# Helix-by-helix optimisation of a minibinder against HscB

The target is the co-chaperone protein HscB homolog from Magnetococcaceae.

Target sequence: MGDAPFCPTCNAIQPPNPKQDHFDFLGLPRGYEVDVAALESAGREWQQKLHPDRFAAKSATERRFSLEQATRLNDAMQALKDPLRRAEYLLSQSGVSRGEGTGSGAQDPMFLMEVMELREALSEVDMDADDAMDRLDSLRDQVEQHADAEVEALRSAFADMASPDVEAASVHADRLRYHQRFLEEVDRMEEQLF

Starting binder: HRRLLRRLRRRFDRMQDNFYSLFRELARAEDEVEEEAEKARRHGNPDGAEYAEKLEERIVELFFLFYYLHWFFQEAFYALEAALR

This is the structural model for those sequences.
């Protein structure tokens, strides 16, 4: 954890440094690979330092700064905890528009066929059948394997942080997004069975 | 119990997303009120500045009430998850 939230001399809470990115703020190595335990540990350290009891008797300015730091912490944790949000964050840092990397313009026909087949299989699940939950679990497992492959491809696209493959990362982020949306649909159907 | 833990994780993630949205809205409200306080000070309106500053303090108090709730909720979930491993 860095010194930016507290003055190194007097330990007074400071406003967020706008030049720090989420990795700098949390004291984590920059890159697509994030050790989730380290992320959670950094978050806990910050949450303890920003516990409202520490600021109850502080000035209005110090309490405002603690709110700003807590907001920064929440944004950083949310951006880095999820493989898709993390990829999107790194893409936003890699510069200007990726140009041709729109959702429609980046999609491969073979990928679209795969997605259509998965959606068809999902629509064929009989929600009244005794095995509906098992079928949803099977489709979930299949889609999670596809999502894991997209995460591996994102790891490769960001392997050299000095020169990331932004075009590949954009394509794989789009594909990962489709799989996560599919999993959200499975979640909604699963909840209907309870 | 694999399905139960997955369902609980989803509910906690949704709750966490709701807290993040609330935090962002409260932070925006605080920024707007701070801007109004500064505007009132520039225009020599001390009563307007005082009102805005009091409103800002209330927003910060509300933020930390929900932040504390969110923090307790996360700790409870982590403890439950650890117990089920």
């Amino acid at each position: 954890m860095g010194d930016a939230p507290f003055c190194p001399t007097c330990n007074a809470i400071q406003p967020p440094n706008p030049k720090q990115d989420h990795f700098d703020f949390l004291g984590l190595p920059r890159g697509y690979e994030v050790d989730v335990a380290a992320l959670e540990s950094a978050g806990r350290e910050w949450q303890q330092k920003l516990h409202p009891d520490r600021f109850a008797a502080k000035s209005a300015t110090e309490r405002r700064f603690s709110l700003e730091q807590a907001t920064r912490l929440n944004d950083a944790m949310q951006a880095l905890k999820d493989p898709l949000r993390r990829a999107e964050y790194l893409l936003s840092q890699s510069g200007v528009s990726r140009g041709e990397g729109t959702g429609s313009g980046a999609q491969d026909p073979m990928f679209l066929m795969e997605v259509m087949e998965l959606r068809e299989a999902l629509s064929e699940v009989d929600m009244d059948a005794d095995d509906a939950m098992d079928r949803l679990d099977s489709l979930r497992d299949q889609v999670e394997q596809h999502a894991d492959a997209e995460v591996e491809a994102l790891r490769s696209a960001f392997a050299d942080m000095a020169s990331p493959d932004v075009e590949a990362a954009s394509v794989h982020a789009d594909r990962l997004r489709y799989h996560q949306r599919f999993l959200e649909e499975v979640d909604r159907m699963e909840e209907q069975l309870f | 119990h694999r399905r139960l833990l997955r369902r609980l994780r989803r509910r906690f993630d949704r709750m966490q997303d709701n807290f993040y949205s609330l935090f962002r809205e409260l932070a925006r409200a605080e920024d707007e009120v701070e801007e109004e306080a500064e505007k009132a000070r520039r225009h020599g309106n001390p009563d307007g500045a005082e009102y805005a500053e009091k409103l800002e303090e209330r927003i910060v108090e509300l933020f930390f009430l929900f932040y504390y709730l969110h923090w307790f909720f996360q700790e409870a979930f982590y403890a439950l998850e650890a117990a089920l491993r």

The structures, contacts and binding effects below are all computed, plausible guesses from a structure prediction model rather than laboratory results, and whether any of these designs really binds is unknown.

## Helix 1 near Arg64 and helix 2 near Leu67

Step 1 combined three replacements. In the Phe23His/Glu30Ala/Lys54Glu variant, the bond with the target was predicted to be stronger than in the running best, here the starting design, so all three were carried forward. On binder helix 1, Phe23 had touched target Asn74 only lightly, and His23 did the same. Glu30 had paired with target Arg64 but also sat near the like-charged Glu68; Ala30 kept only a hydrogen bond from its backbone to Arg64. Position 54, on helix 2, had no steady contact either way. Relief of the repulsion from Glu68 may have helped, though the three effects cannot be separated.

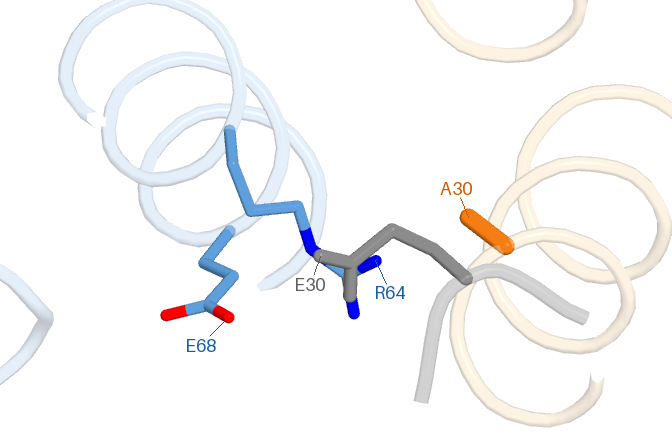
Close-up of Glu30Ala beside target Arg64 and Glu68, with the old side chain in gray, the new one in orange and the target's residues in blue. Only one of the repeated predictions is pictured each time, with dashes for its possible hydrogen bonds; the text counts only contacts that most of the models share.

Step 2 changed both helices. When introduced into this binder, Arg6Val/Ala30Lys/Phe63Tyr was predicted to impair binding to the target, and the running best stayed as it was. On helix 1, Arg6 had formed salt bridges with target Asp137 and Glu190, while Val6 made no steady contact. Lys30 gained a salt bridge with Glu68 and lay against Arg64 and Leu67. On helix 2, Tyr63 still rested on Leu67 and Ala70, as Phe63 had. The likeliest cost is the lost positive charge at position 6, facing acidic residues.

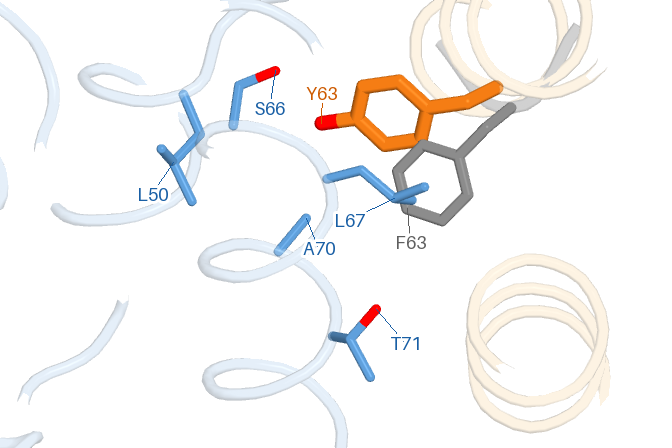
Close-up of Phe63Tyr with target Leu67, Ala70 and neighbouring residues.

Step 3 tested Arg24Lys/Phe63Gly/Phe77Tyr. The predicted change in binding was a decrease, so none of the three was kept. Arg24, on helix 1, had a hydrogen bond to target Gln78; Lys24 formed a salt bridge with Asp75 instead. On helix 2, Phe63 had lain against Leu67 and Ala70, whereas Gly63 only grazed Leu67. Position 77 had no steady contact before or after. Losing the whole side chain at position 63 probably left the nonpolar patch less well covered, although the other replacements may have contributed.

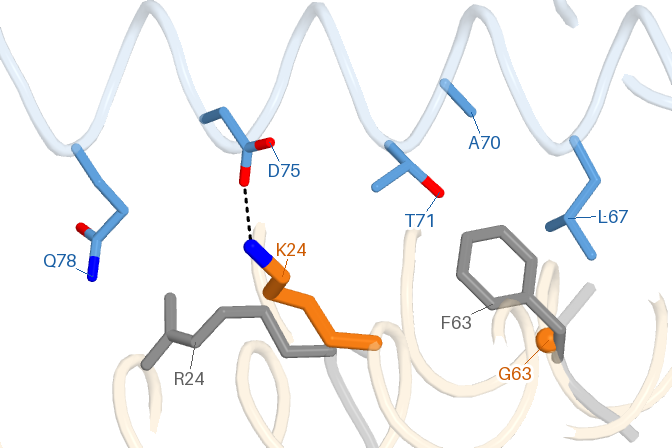
Close-up of Arg24Lys and Phe63Gly with target Leu67, Ala70, Asp75 and Gln78.

## The nonpolar patch around Pro52 and Leu67

Step 4 stayed on helix 2. The expected consequence of Val60Ala/Phe64Tyr was weakened binding, and the running best was retained. Val60 had rested against target Arg63 and Leu67; Ala60 reached neither steadily. Phe64 had covered Pro52, Ser66 and Leu67, while Tyr64 moved onto Arg63 and Leu67 and formed a hydrogen bond with Ser66. One polar contact was thus gained as nonpolar contact shrank, a trade that may have been unfavorable in this greasy region.

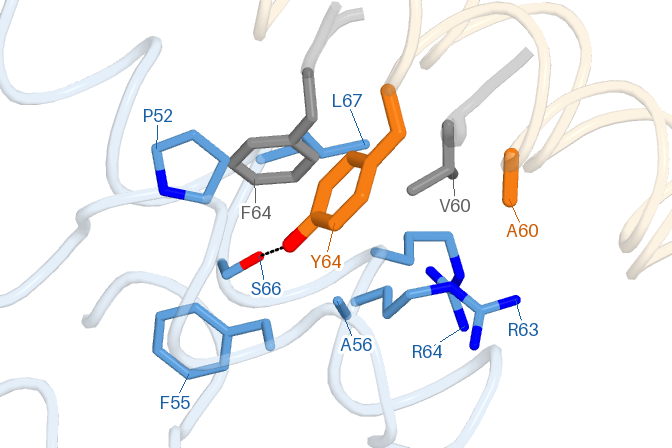
Close-up of Val60Ala and Phe64Tyr with target Pro52, Arg63, Ser66 and Leu67.

Step 5 joined two helix 1 replacements to one on helix 2. In the Ala27Val/Asp31His/Phe63Ala variant, the bond with the target was modelled as weaker than in the running best, which did not change. Val27 added only light contact with target Glu68 to the light contacts Ala27 already had with Leu67 and Thr71. Asp31 lost its salt bridge with Arg64, His31 merely brushing Glu68, and Ala63 kept little of Phe63's contact with Leu67. The binder also settled in a shifted position. The missing salt bridge at position 31 is one plausible cost, but the replacements were not tested apart.

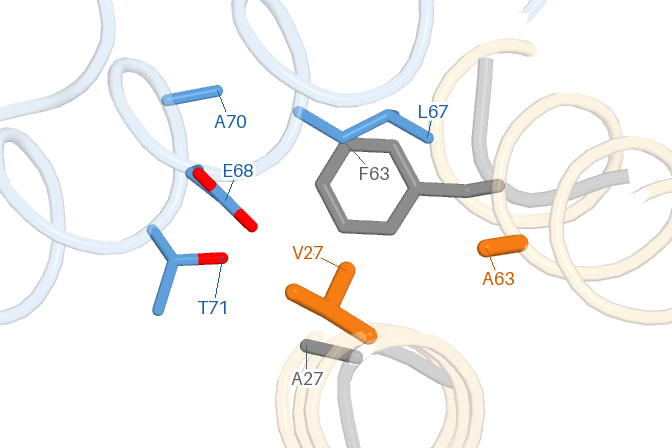
Close-up of Ala27Val and Phe63Ala with target Leu67, Glu68, Ala70 and Thr71.

Step 6 altered three residues facing the same patch. When introduced into this binder, His23Phe/Phe63Ala/Phe64Met was predicted to improve binding to the target, and it became the running best. Phe23, restored on helix 1, now lay against target Leu67 and Ala70, where His23 had only grazed Asn74. On helix 2, Ala63 touched Leu67 lightly in place of Phe63's broader contact. Met64 covered Leu50, Pro52 and Leu67, giving up Ser66. The nonpolar contact lost at position 63 may have been repaid by Phe23 and Met64 together.

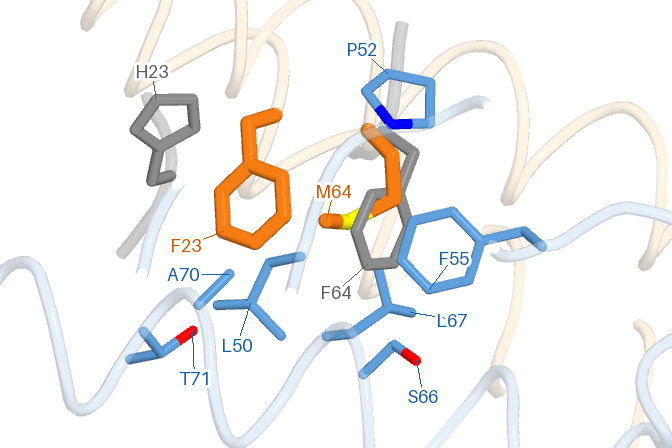
Close-up of His23Phe and Phe64Met with target Leu50, Pro52, Leu67 and Ala70.

## Helix 2 from His51 to Arg63

Step 7 was a single replacement, Tyr68Arg, on helix 2. The predicted change in binding was an increase, and Arg68 was carried forward. Tyr68 had rested against target His51 and Pro52. Arg68 still lay against Pro52 but met His51 through a hydrogen bond. No other contacts changed, so the gain belongs to this residue. A long side chain with a polar end seems to suit a spot where a nonpolar proline adjoins a polar histidine.

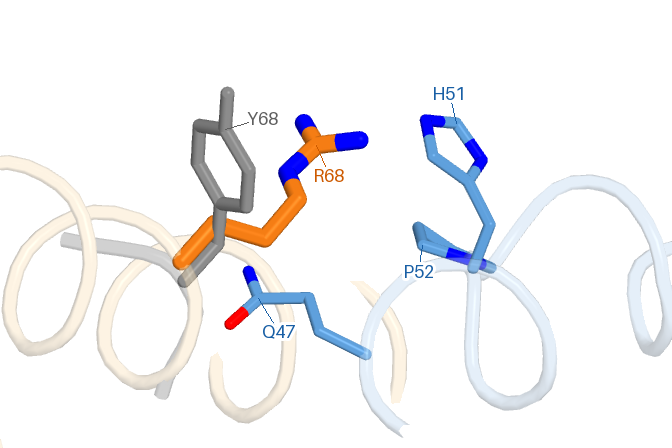
Close-up of Tyr68Arg with target Gln47, His51 and Pro52.

Step 8 moved along the same helix. The modelled consequence of Glu57Met/Val60Ile was weakened binding, and neither replacement was kept. Met57 rested on target Ala60 as well as Arg63, which Glu57 had already touched. Ile60 added Arg64 to Val60's contacts with Arg63 and Leu67. Nonpolar contact therefore grew, but the neighbouring binder residue Glu56 lost its salt bridge with Arg63. Less negative charge facing the basic Arg63 may explain the result.

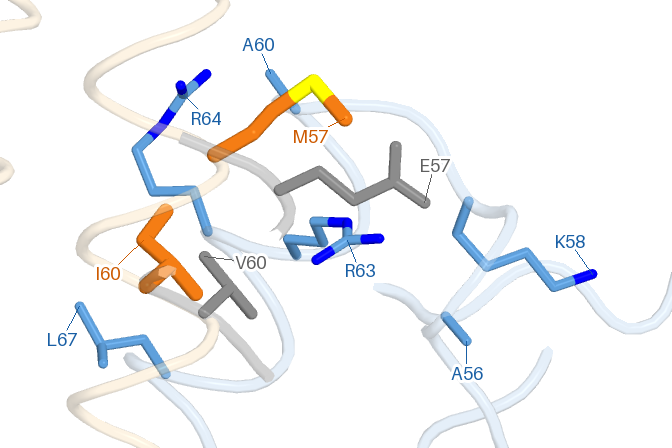
Close-up of Glu57Met and Val60Ile with target Ala60, Arg63, Arg64 and Leu67.

## Helix 1 at Asn74 and Glu68

Step 9 tested one helix 1 replacement. In the Tyr20Asn variant, the bond with the target was predicted to be weaker than in the running best, which kept Tyr20. Tyr20 had lain against target Asn74; Asn20 did too, and added hydrogen bonds to Asn74 and Asp75. The binder shifted, however. It gained salt bridges from Asp13 to Lys81, Asp17 to Arg85 and Arg24 to Asp75, but lost those from Arg2 to Asp141, Arg3 to Asp134 and Arg6 to Asp137. The new local hydrogen bonds apparently did not make up for this wider rearrangement.

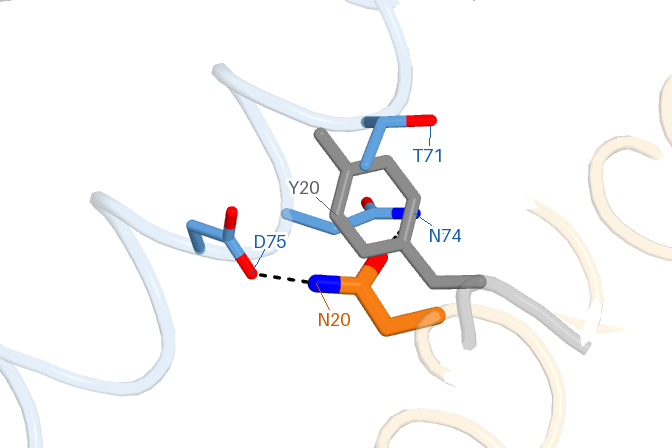
Close-up of Tyr20Asn with target Thr71, Asn74 and Asp75, the old binder laid onto the new pose.

Step 10 placed larger, polar side chains at two alanines. When introduced into this binder, Ala27Tyr/Ala63Glu was predicted to impair binding to the target severely, and the running best stood. On helix 1, Ala27 had rested on target Leu67; Tyr27 instead lay against Arg64 and Glu68, with a hydrogen bond to Glu68. On helix 2, Glu63 formed a salt bridge with Arg64 and kept contact with Leu67. The binder shifted again, and Phe23 lost Ala70. The added bulk may have disturbed how the helices sit on the patch, despite the new polar contacts.

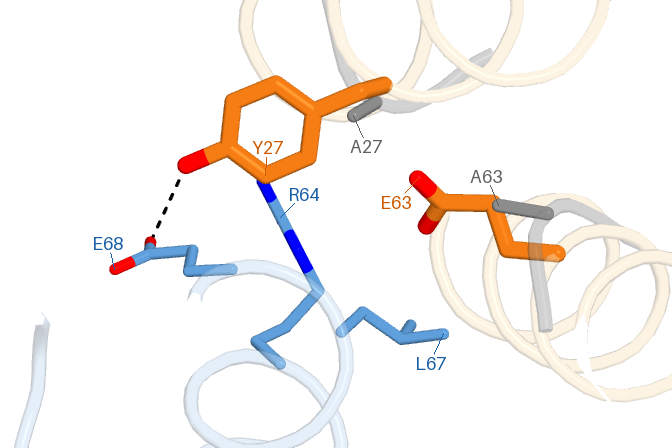
Close-up of Ala27Tyr and Ala63Glu with target Arg64, Leu67 and Glu68, the old binder laid onto the new pose.

## From the acidic end to Pro52, and back to Asn74

Step 11 tested Arg6Gln/Arg24Tyr/Glu53Gln. The predicted change in binding was a large decrease, and nothing was carried forward. On helix 1, Arg6 had salt bridges with target Asp137 and Glu190, and Arg24 only brushed Thr71; on helix 2, Glu53 grazed Arg63. The model could not place the new binder reliably, so its contacts cannot be read. Each replacement removed a charge, and the one at Arg6 probably mattered, as it had the strongest partners.

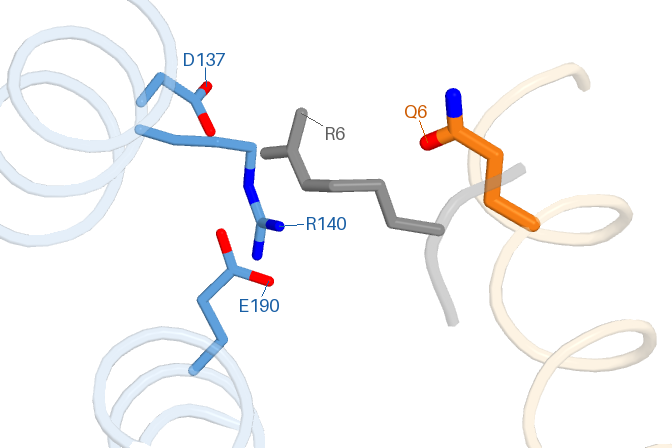
Close-up of Arg6Gln with target Asp137, Arg140 and Glu190.

Step 12 spread three replacements over both helices. The expected consequence of Arg2Lys/Glu34Asp/Met64Arg was severely weakened binding, and the running best was unchanged. On helix 1, Lys2 lost Arg2's salt bridge with target Asp141, while Asp34 gained one with Arg64. On helix 2, Met64 had rested on Pro52 and Leu67; its arginine replacement paired with Asp53 and lay against Pro52 and Ala56, but left Leu67. A charged group in this largely nonpolar spot is a likely part of the problem, though not an isolated one.

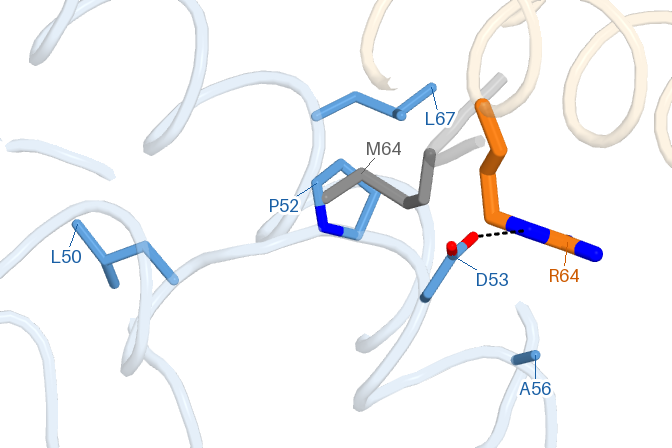
Close-up of Met64Arg with target Pro52, Asp53, Ala56 and Leu67.

Step 13 returned to helix 1. In the Tyr20Val/Asp31His variant, the bond with the target was predicted to be stronger than in the running best, so both replacements were kept. Val20 held the contact with target Asn74 that Tyr20 had made. His31 lay against Arg64, which Asp31 had only brushed. The binder shifted, bringing Phe23 and Arg24 against Thr71 and Asp17 within hydrogen-bonding reach of Gln78, at the cost of salt bridges from Arg2 to Asp141 and Glu56 to Arg63. The smaller Val20 may have allowed a closer fit, but the pair was not separated.

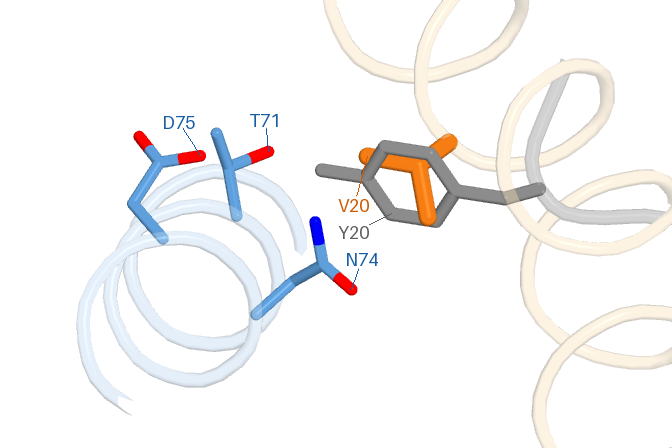
Close-up of Tyr20Val with target Thr71, Asn74 and Asp75.

## Gln47, Thr71 and Asp187

Step 14 was a single helix 2 replacement, Trp71Tyr. When introduced into this binder, it was predicted to impair binding to the target severely, and Trp71 stayed. The tryptophan had covered target Gln47, Gln48, His51 and Pro52, with a side-chain hydrogen bond to the backbone of Gln47. Tyr71 kept most of that contact but bonded to Gln48 instead, and nearby Glu75 lost its salt bridge with Arg44. The smaller aromatic ring probably fills this site less completely.

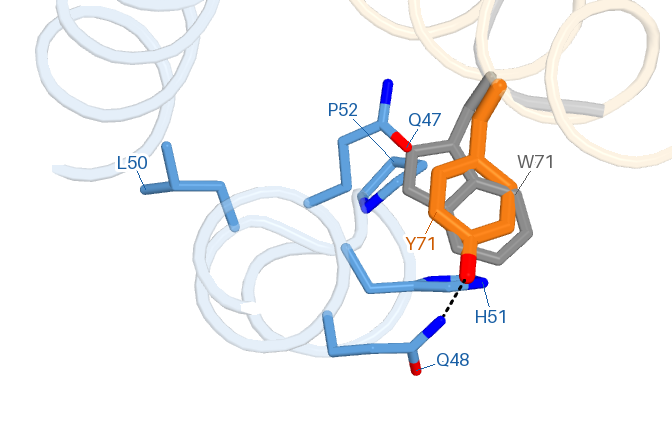
Close-up of Trp71Tyr with target Gln47, Gln48, His51 and Pro52.

Step 15 made three helix 1 replacements. The predicted change in binding for Arg24Lys/Ala27Val/Arg28Asp was a large decrease, and the running best held. Lys24 kept Arg24's contact with target Thr71 and its salt bridge with Asp75. Val27 rested on Glu68 as well as Leu67, and position 28 had no steady contact either way. Elsewhere, Asp17 lost its hydrogen bond to Gln78, His31 its contact with Arg64, and Glu34 its hydrogen bond to Thr61. These modest losses do not clearly account for so large a drop.

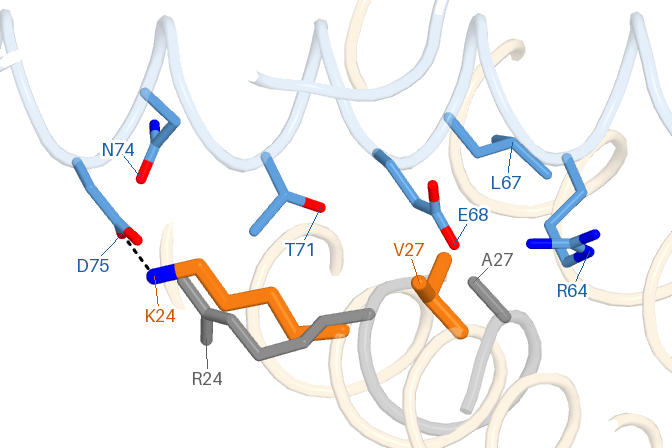
Close-up of Arg24Lys and Ala27Val with target Leu67, Glu68, Thr71 and Asp75.

Step 16 touched three separate contact sites. The modelled consequence of Arg10Met/Phe23Trp/Met64Ser was weakened binding, and none was kept. On helix 1, Arg10 had salt bridges with target Asp187, Glu190 and Glu191; Met10 only lay against Asp187. Trp23 kept Ala70 and formed a hydrogen bond with Thr71, but lost Leu67. On helix 2, Ser64 barely reached Leu67, where Met64 had also covered Pro52 and Arg63. The loss of positive charge at position 10 is a probable contributor.

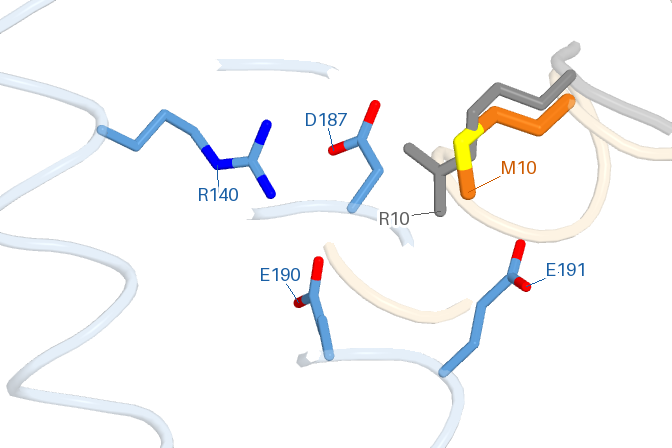
Close-up of Arg10Met with target Arg140, Asp187, Glu190 and Glu191.

## The final complex and what this target wants

The running best after step 13 was the overall best, and its binding was predicted to be far stronger than the starting design's. It differs from the start by Tyr20Val, Glu30Ala, Asp31His, Lys54Glu, Phe63Ala, Phe64Met and Tyr68Arg.

Final binder: HRRLLRRLRRRFDRMQDNFVSLFRELARAAHEVEEEAEKARRHGNPDGAEYAEELEERIVELAMLFYRLHWFFQEAFYALEAALR

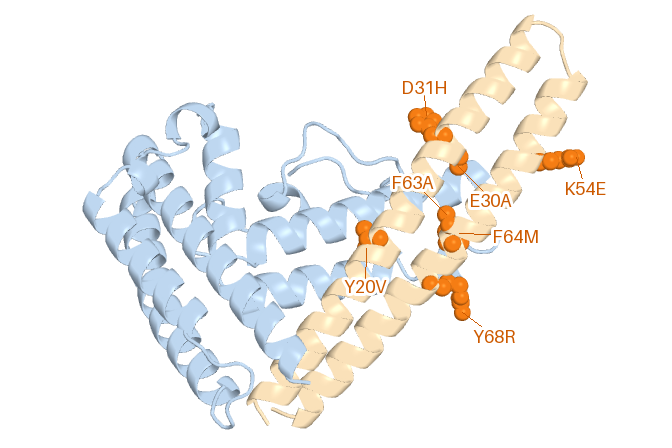
The whole final complex, with the target in pale blue, the binder in pale orange and the side chains that differ from the start as orange spheres.

The predictions favor a binder that matches charge at the edges and nonpolar surface in the middle. At the start of helix 1, arginines at positions 3, 6, 10 and 14 face the target's acidic Asp134, Asp137, Asp187, Glu190 and Glu191. Every variant that removed the charge at 6 or 10 was predicted to be worse, though always alongside other replacements.

In the middle, Phe23, Ala27, Ala63 and Met64 meet Leu67 and its neighbours. Position 64 seems to want a nonpolar, flexible side chain: tyrosine, arginine and serine there all came with weaker predicted binding. Position 27 appears best left small, since valine and tyrosine both appeared only in losing combinations. Alanine at 63 did well only when Phe23 and Met64 arrived with it, so these positions are best judged together. At position 20, asparagine alone was unfavorable, while valine did well beside His31.

The clearest lessons come from single replacements on helix 2. Position 71 wants tryptophan against Gln47, Gln48, His51 and Pro52, and even tyrosine was a poor substitute. Position 68 favors arginine over tyrosine beside His51 and Pro52. Glutamates at 56, 57 and 75 suit the basic Arg44 and Arg63, although only position 57 was tested, and not alone.

The main things to avoid are losing positive charge opposite the acidic residues, putting charge or extra bulk into the Leu67 patch, and trading broad nonpolar contact for one new hydrogen bond.